# Mutating a minibinder against a Kineococcus GAF domain-containing protein

The target is a GAF domain-containing protein from Kineococcus.

Target sequence: MPAAPAHRDEPRRLASLHELDVDATSADVELRALATDAARALGMPAALISMVDGDRQWFAARRGLGGVIGYDVAQTPREVSFCAHVVAAEHAIAVPDATHDQRFADNALVTGPEHLRAYAGAPILDGDGLPLGALCVLDREPRDLDETALAVLGELAASVSEVLRRHRSPRGGATGGPDRRA

Starting binder sequence: NSIPKEELERMGKRLLFVEFNGVLTKVKLEPEDGKVLGPLKIKVKGKKEPLYKDLILNTVDQDEIAKEVIKEVKKELGIKKVKGVKIYKTGPYN

In silico complex, binder last:
Amino acid sequence: MPAAPAHRDEPRRLASLHELDVDATSADVELRALATDAARALGMPAALISMVDGDRQWFAARRGLGGVIGYDVAQTPREVSFCAHVVAAEHAIAVPDATHDQRFADNALVTGPEHLRAYAGAPILDGDGLPLGALCVLDREPRDLDETALAVLGELAASVSEVLRRHRSPRGGATGGPDRRA
Amino acid sequence: NSIPKEELERMGKRLLFVEFNGVLTKVKLEPEDGKVLGPLKIKVKGKKEPLYKDLILNTVDQDEIAKEVIKEVKKELGIKKVKGVKIYKTGPYN
Repeated sequence: MPAAPAHRDEPRRLASLHELDVDATSADVELRALATDAARALGMPAALISMVDGDRQWFAARRGLGGVIGYDVAQTPREVSFCAHVVAAEHAIAVPDATHDQRFADNALVTGPEHLRAYAGAPILDGDGLPLGALCVLDREPRDLDETALAVLGELAASVSEVLRRHRSPRGGATGGPDRRA
Repeated sequence: NSIPKEELERMGKRLLFVEFNGVLTKVKLEPEDGKVLGPLKIKVKGKKEPLYKDLILNTVDQDEIAKEVIKEVKKELGIKKVKGVKIYKTGPYN
């Protein structure tokens, strides 16, 4: 059961990620609205905008996470990230039931009390097309996630990408992301 | 015939997706003074380039908006019979 490999251009990808300023008031409002849109459009109880950093994924927006995994957190280790697989693959991923997917069946969020089952994620891209993370939806129940559902999620992820492009930090390439990058 | 300000504020910016006949249309619902702007991105399965249209809407009701979207997309693409309508609503008007 392999964790997701690093992206093929990881240093450049991380440099781009670290230029984001997601703490700006208007970015926060728009990102939360888009996460809510994804959950509602697809009928899923939770949605995340997950940014995949070098050692962790951190959530630029989250809705309903506590109701799915039993607690609410702003980040996890990268090793358990489904969104890290989207970043590595550079395309959307649907997982109707993680217990039946060799990438995820032994993932701690699937085998543990979090009981994660359904996942769909679509990549969030910078201005050069580098994947920074994913817009995703989650459920503790298996779900039918068809091609149209992924297309809808992809369009919403494109909207997230546009918001992030408008909110890049003037702090330079050495900073970015919440708390870890101050 | 102006949409009340309070209704426009409750709607806010929203996305609506309408799918039929292998065509997925994204509608960006944008409140304007007295109306709703609805730029469309029309994606036809098997075609690489989307089509774009602008709609001006006098309602915040997403079911009525979906009907207008279907009418416009049907006309734009020359579709005679509409099949398999799915509507994906966002926000509080679902």

All structures and changes in binding described here are computational predictions, not laboratory measurements.

## Design 1: E19T

E19, on the binder's first strand, rests against target T148. With threonine in its place, the binder is predicted to bind much better, and this design becomes the incumbent, the best so far and the basis for further mutation.

T19 only grazes T148, but binder Y88 gains a hydrogen bond to that residue and a contact with target A149. The shorter side chain may leave the tyrosine room to settle. Removing a negative charge near the target's acidic D146 and E147 could also help.

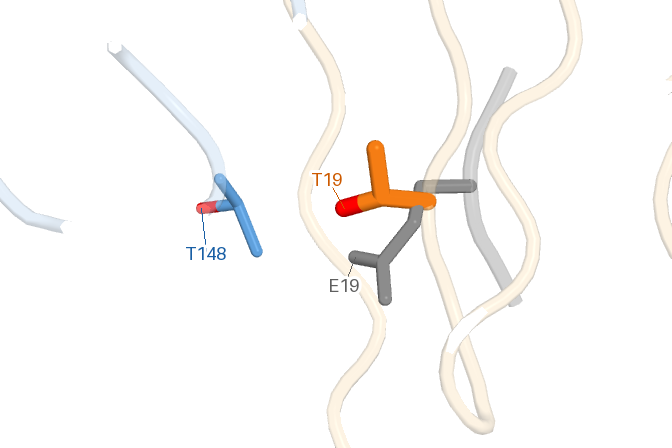
Mutation E19T beside target T148, with the old side chain gray, the new one orange and target residues blue. In every panel, a dashed line is a polar contact in that particular model; the text follows the consensus of the predictions, so the two can differ.

## Design 2: Y93N

Y93 lies in the binder's C-terminal loop and has no lasting contact with the target. Changing it to asparagine is expected to improve binding greatly, so Y93N joins E19T in the incumbent.

N93 makes no lasting contact either, and the contacts leave the gain unexplained. A small polar residue may simply suit this loop better than an aromatic ring.

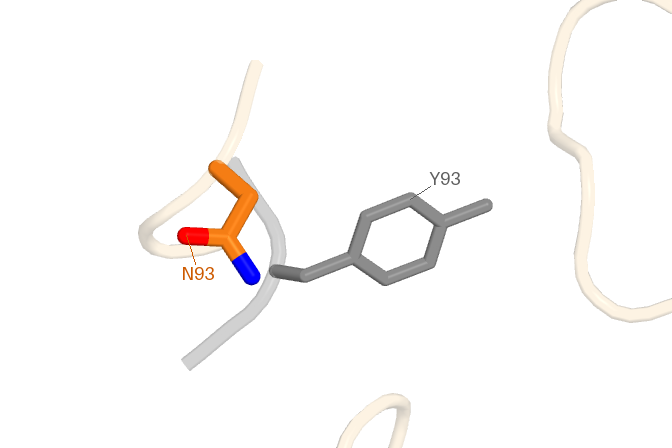
Mutation Y93N, with no target residue near enough to draw.

## Design 3: F17N

F17, on the binder's first strand, lies against V152, E155 and L156 of a target helix. Predicted affinity with asparagine here falls far below the incumbent's.

The model can no longer place the binder reliably. A small amide is probably a poor substitute for a ring that covers the nonpolar side chains of V152 and L156.

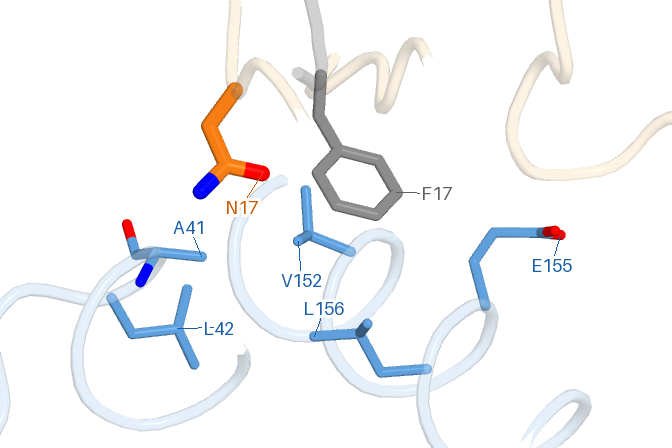
The F17N variant laid onto the earlier design's pose, with target A41, L42, V152, E155 and L156.

## Design 4: Y88V

Y88, on the binder's fifth strand, touches target A41, L42, A149 and V152 and forms a hydrogen bond with T148. By the model's reckoning, the valine variant is a much weaker binder than the incumbent.

V88 keeps only A41 and V152. Binder K26 gains a hydrogen bond to target S159, and binder K86 meets T148, but these evidently do not compensate. Valine is nonpolar enough, yet seems to lack the reach and hydroxyl group that this site favors.

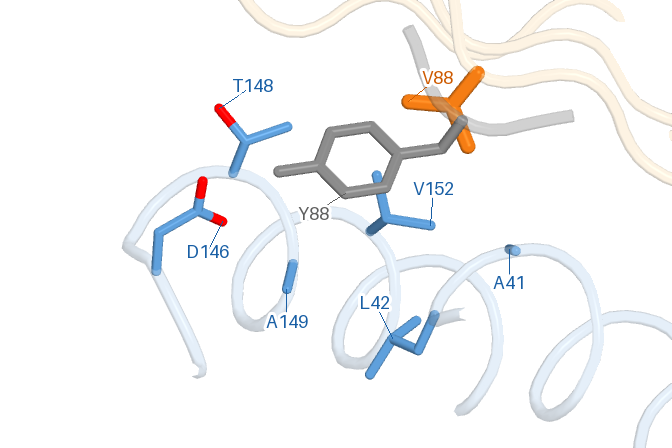
Mutation Y88V among target A41, L42, D146, T148, A149 and V152.

## Design 5: P92W

P92, in the binder's C-terminal loop, just brushes target R40. Given tryptophan here, the binder is predicted to bind less well than the incumbent.

W92 finds no stable partner on the target, although binder K26 gains a hydrogen bond to target S159. Proline restricts the backbone, so its replacement may loosen the loop while adding no useful contact.

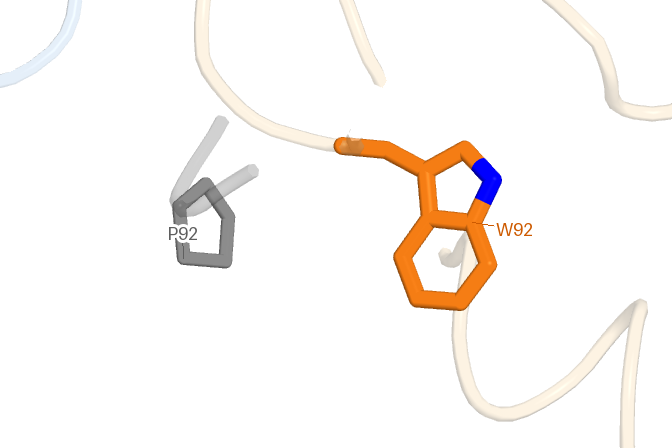
Mutation P92W, with the old binder laid onto the new pose and no target residue near enough to draw.

## Design 6: P92Y

Tyrosine now replaces the same proline, with its light touch on target R40. Binding is expected to be compromised, and the incumbent stands.

An aromatic ring can stack against an arginine, but Y92 makes no persistent target contact. The results for both aromatics are consistent with proline serving mainly to shape the loop.

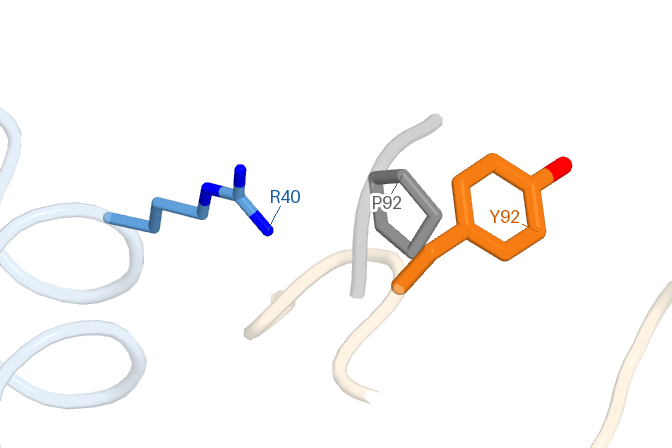
Mutation P92Y near target R40, with the old binder laid onto the new pose.

## Design 7: F17W

Tryptophan replaces binder F17, the ring that covers target V152, E155 and L156. Predicted affinity declines steeply from the incumbent's.

As with asparagine, no dependable binding arrangement emerges. Aromatic character alone is apparently insufficient, and the larger indole may not fit where phenylalanine does.

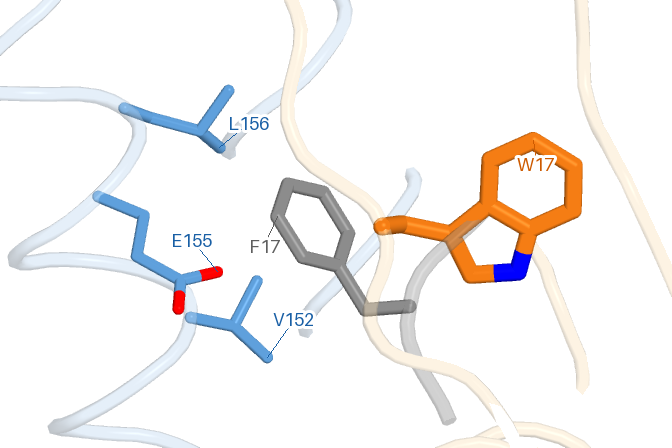
Mutation F17W beside target V152, E155 and L156.

## Design 8: T90S

T90, in the loop after the binder's fifth strand, sits against target D37. The model rates the serine variant a weaker binder than the incumbent.

S90 still touches D37, so no lost partner explains the decline. Serine keeps the hydroxyl but lacks threonine's methyl group, which may tighten the fit or steady the backbone.

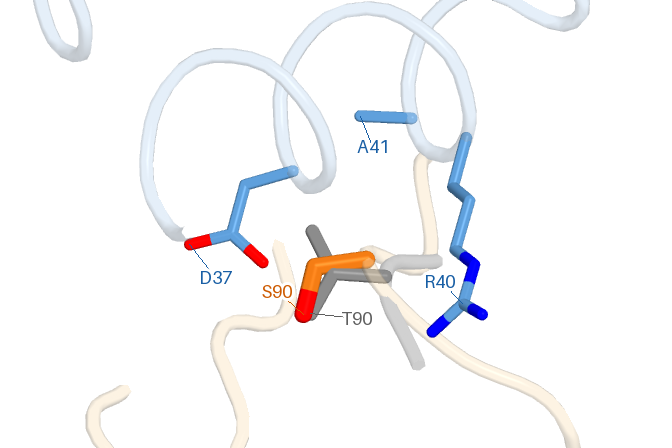
Mutation T90S near target D37, R40 and A41.

## Design 9: T25I

T25, on the binder's second strand, makes no sustained target contact. With isoleucine here, the binder is predicted to bind better, and the incumbent now carries E19T/Y93N/T25I.

I25 also stays clear of the target, so any benefit is presumably indirect. Neighboring side chains on a strand point in opposite directions, and isoleucine may stabilize the fold behind the target-facing binder residues L24 and K26.

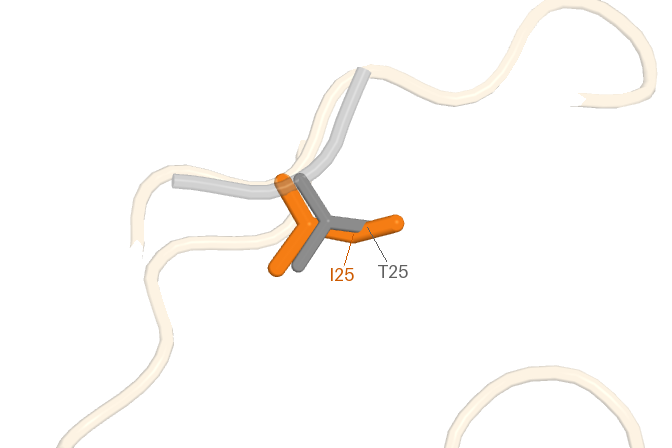
Mutation T25I, with no target residue close enough to show.

## Design 10: K45L

K45, in a binder loop, forms a salt bridge with target E147 in the starting design but only skims it in the incumbent. Substituting leucine is expected to weaken binding, and the mutation is not kept.

L45 has no regular contact with the target. Even without a firm salt bridge, lysine may supply an attraction to this acidic region that leucine cannot.

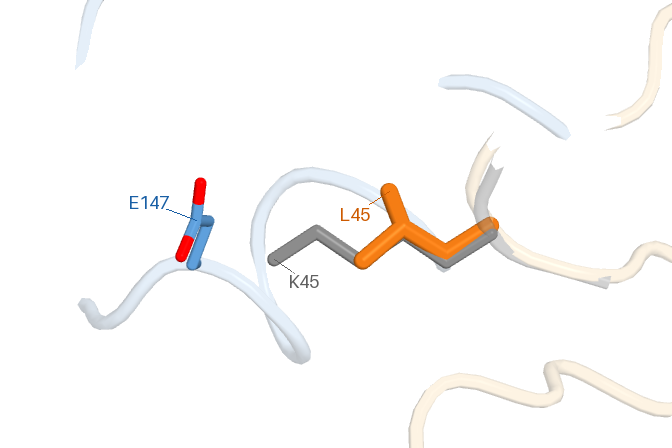
Mutation K45L near target E147.

## Design 11: T90S

Serine again replaces binder T90, which still rests on target D37, this time with T25I present. Predicted affinity drops below the incumbent's.

The D37 contact survives, as before. The same result in both backgrounds supports the inference that threonine's methyl group contributes.

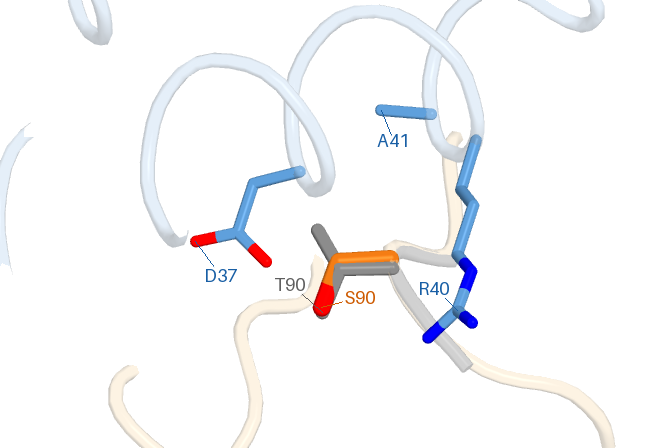
Mutation T90S in the T25I background, near target D37, R40 and A41.

## Design 12: F17Y

Tyrosine adds just a hydroxyl to binder F17, the ring against target V152, E155 and L156. In the model, this variant binds far more weakly than the incumbent.

Y17 retains all those partners, but binder Y88 loses its close packing against target T148. The hydroxyl may be hard to accommodate and may nudge the neighboring interface out of place. Together with the asparagine and tryptophan results, this suggests a site selective for both shape and nonpolar character.

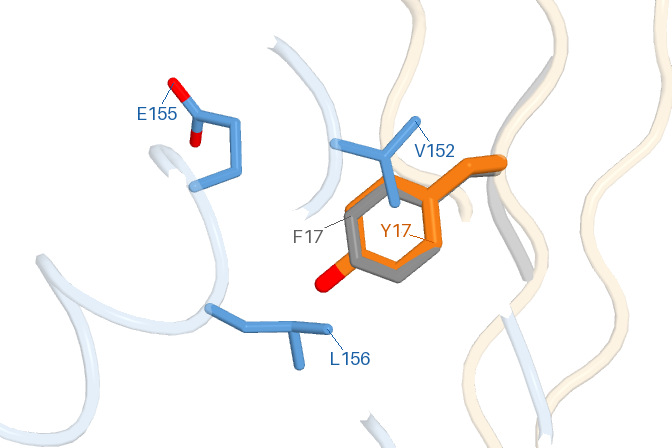
Mutation F17Y against target V152, E155 and L156.

## Design 13: K86M

K86, on the binder's fifth strand, forms a salt bridge with D146 in a target loop. If given methionine instead, the binder is predicted to bind much worse than the incumbent.

M86 does not engage the target. Binder K43 also stops nestling against target E155, while binder Y88 loses its packing with T148 and a hydrogen bond to the backbone of A149. Methionine is long and flexible like lysine but uncharged, so the salt bridge probably helps hold the wider interface in position.

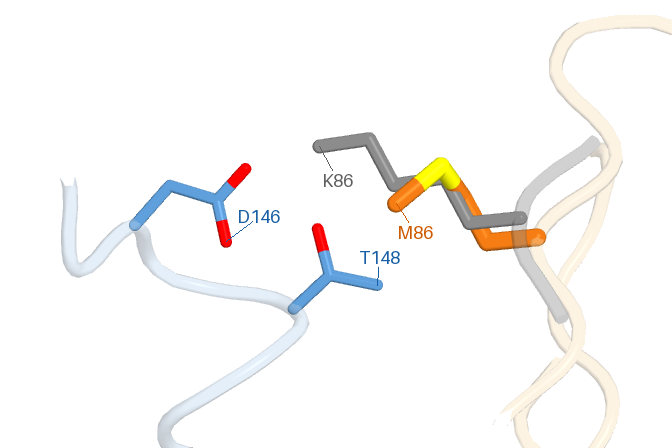
Mutation K86M near target D146 and T148.

## Design 14: K41Q

K41, on the binder's third strand, forms a salt bridge with target E155. Glutamine here is expected to compromise binding severely, so the incumbent keeps its lysine.

Q41 scarcely reaches E155, and binder Y88 loses contact with target L42. A shorter, neutral amide seems unable to replace the charge pairing, even with binder K43 nearby.

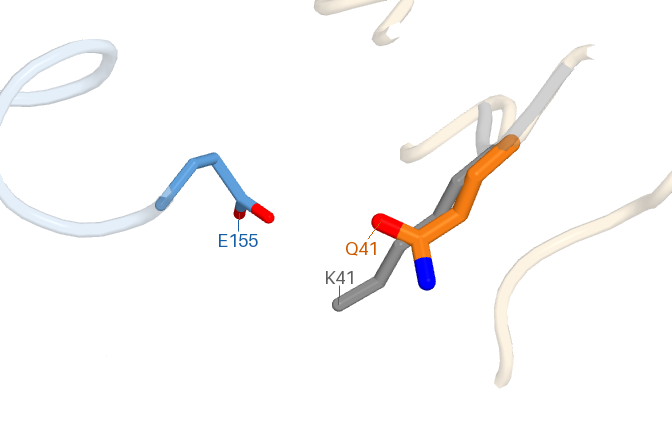
Mutation K41Q beside target E155.

## Design 15: Y88V

Valine is tried again at binder Y88. In the present incumbent, the tyrosine touches target A41, L42, T148, A149 and V152 and forms hydrogen bonds with T148 and the A149 backbone. Predicted affinity falls sharply.

V88 again retains only A41 and V152, and binder K86 picks up a contact with T148. Because ring and hydroxyl disappear together, their separate contributions remain unknown.

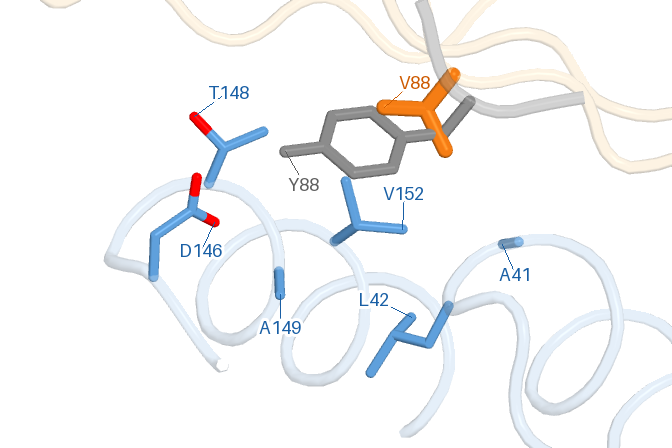
Mutation Y88V in the T25I background, among target A41, L42, D146, T148, A149 and V152.

## Design 16: T90V

Binder T90, against target D37, becomes valine, which has a similar shape but a methyl in place of the hydroxyl. The model judges this variant a much weaker binder than the incumbent.

V90 keeps D37 and adds target A41, while binder Y88 loses A41. Valine may crowd the tyrosine, and it offers nothing polar to the aspartate. Taken with serine, it suggests that both branches of threonine matter.

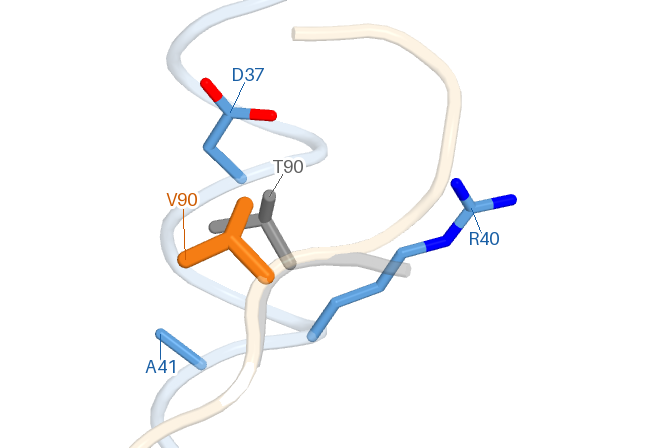
Mutation T90V near target D37, R40 and A41.

## Design 17: L24A

L24, on the binder's second strand, lies against target A151 and E155. With alanine here, the binder is expected to bind far less well than the incumbent.

A24 makes only glancing contact with A151. Binder T19 moves against target T148, but binder K43 loses its packing with E155, and Y88 its hydrogen bond to the target's A149 backbone. Leucine's bulk probably fills the space between sheet and helix and keeps the neighboring contacts aligned.

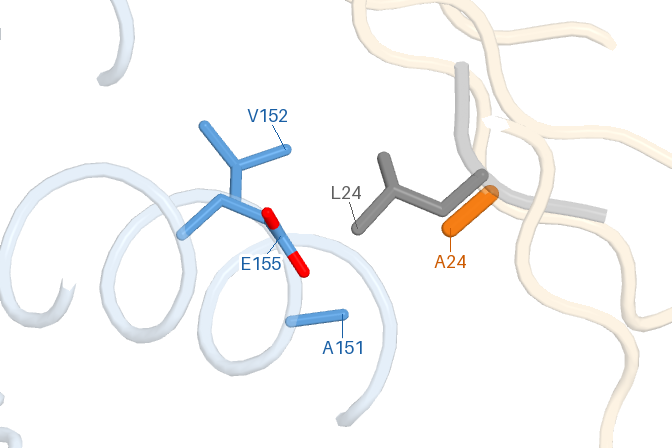
Mutation L24A near target A151, V152 and E155.

## The resulting binder: E19T/T25I/Y93N

The best design overall is design 9. It is predicted to bind far better than the starting binder, with a confidently modelled interface.

Final binder sequence: NSIPKEELERMGKRLLFVTFNGVLIKVKLEPEDGKVLGPLKIKVKGKKEPLYKDLILNTVDQDEIAKEVIKEVKKELGIKKVKGVKIYKTGPNN

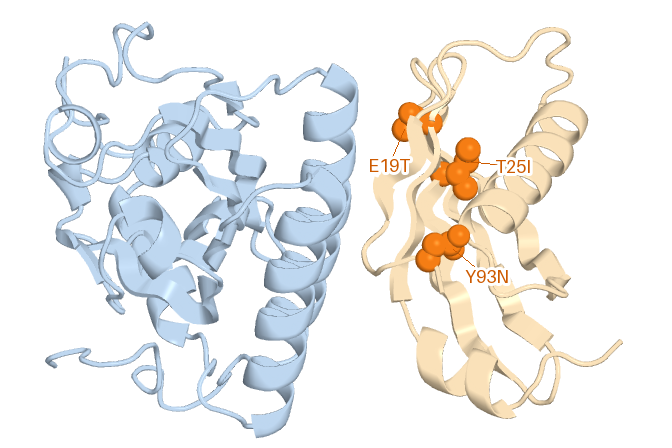
The whole final complex, with the target pale blue, the binder pale orange and side chains that differ from the start as orange spheres.

## What the predictions favor against this target

The predictions favor a well-fitted nonpolar center on the binder's sheet. F17 covers target V152 and L156, and L24 lies over A151 and E155. Y88 spans target A41, L42 and V152 while forming hydrogen bonds with T148 and the A149 backbone. Shrinking any of these is disfavored, as is enlarging F17.

Around that center, the target's acidic residues favor lysines: binder K41 for E155, K86 for D146 and, more loosely, K45 for E147. Neutral replacements lower predicted binding at each. Binder K43 also pairs with E155, K26 forms a hydrogen bond with target S159, and the K89 backbone bonds to that of target A41, though none of these binder positions is tested by mutation.

At the edges, the predictions prefer threonine to glutamate at binder position 19, threonine to serine or valine at 90, and proline to a bulky aromatic at 92. They also favor I25 and N93 in the binder, although neither makes lasting contact with the target.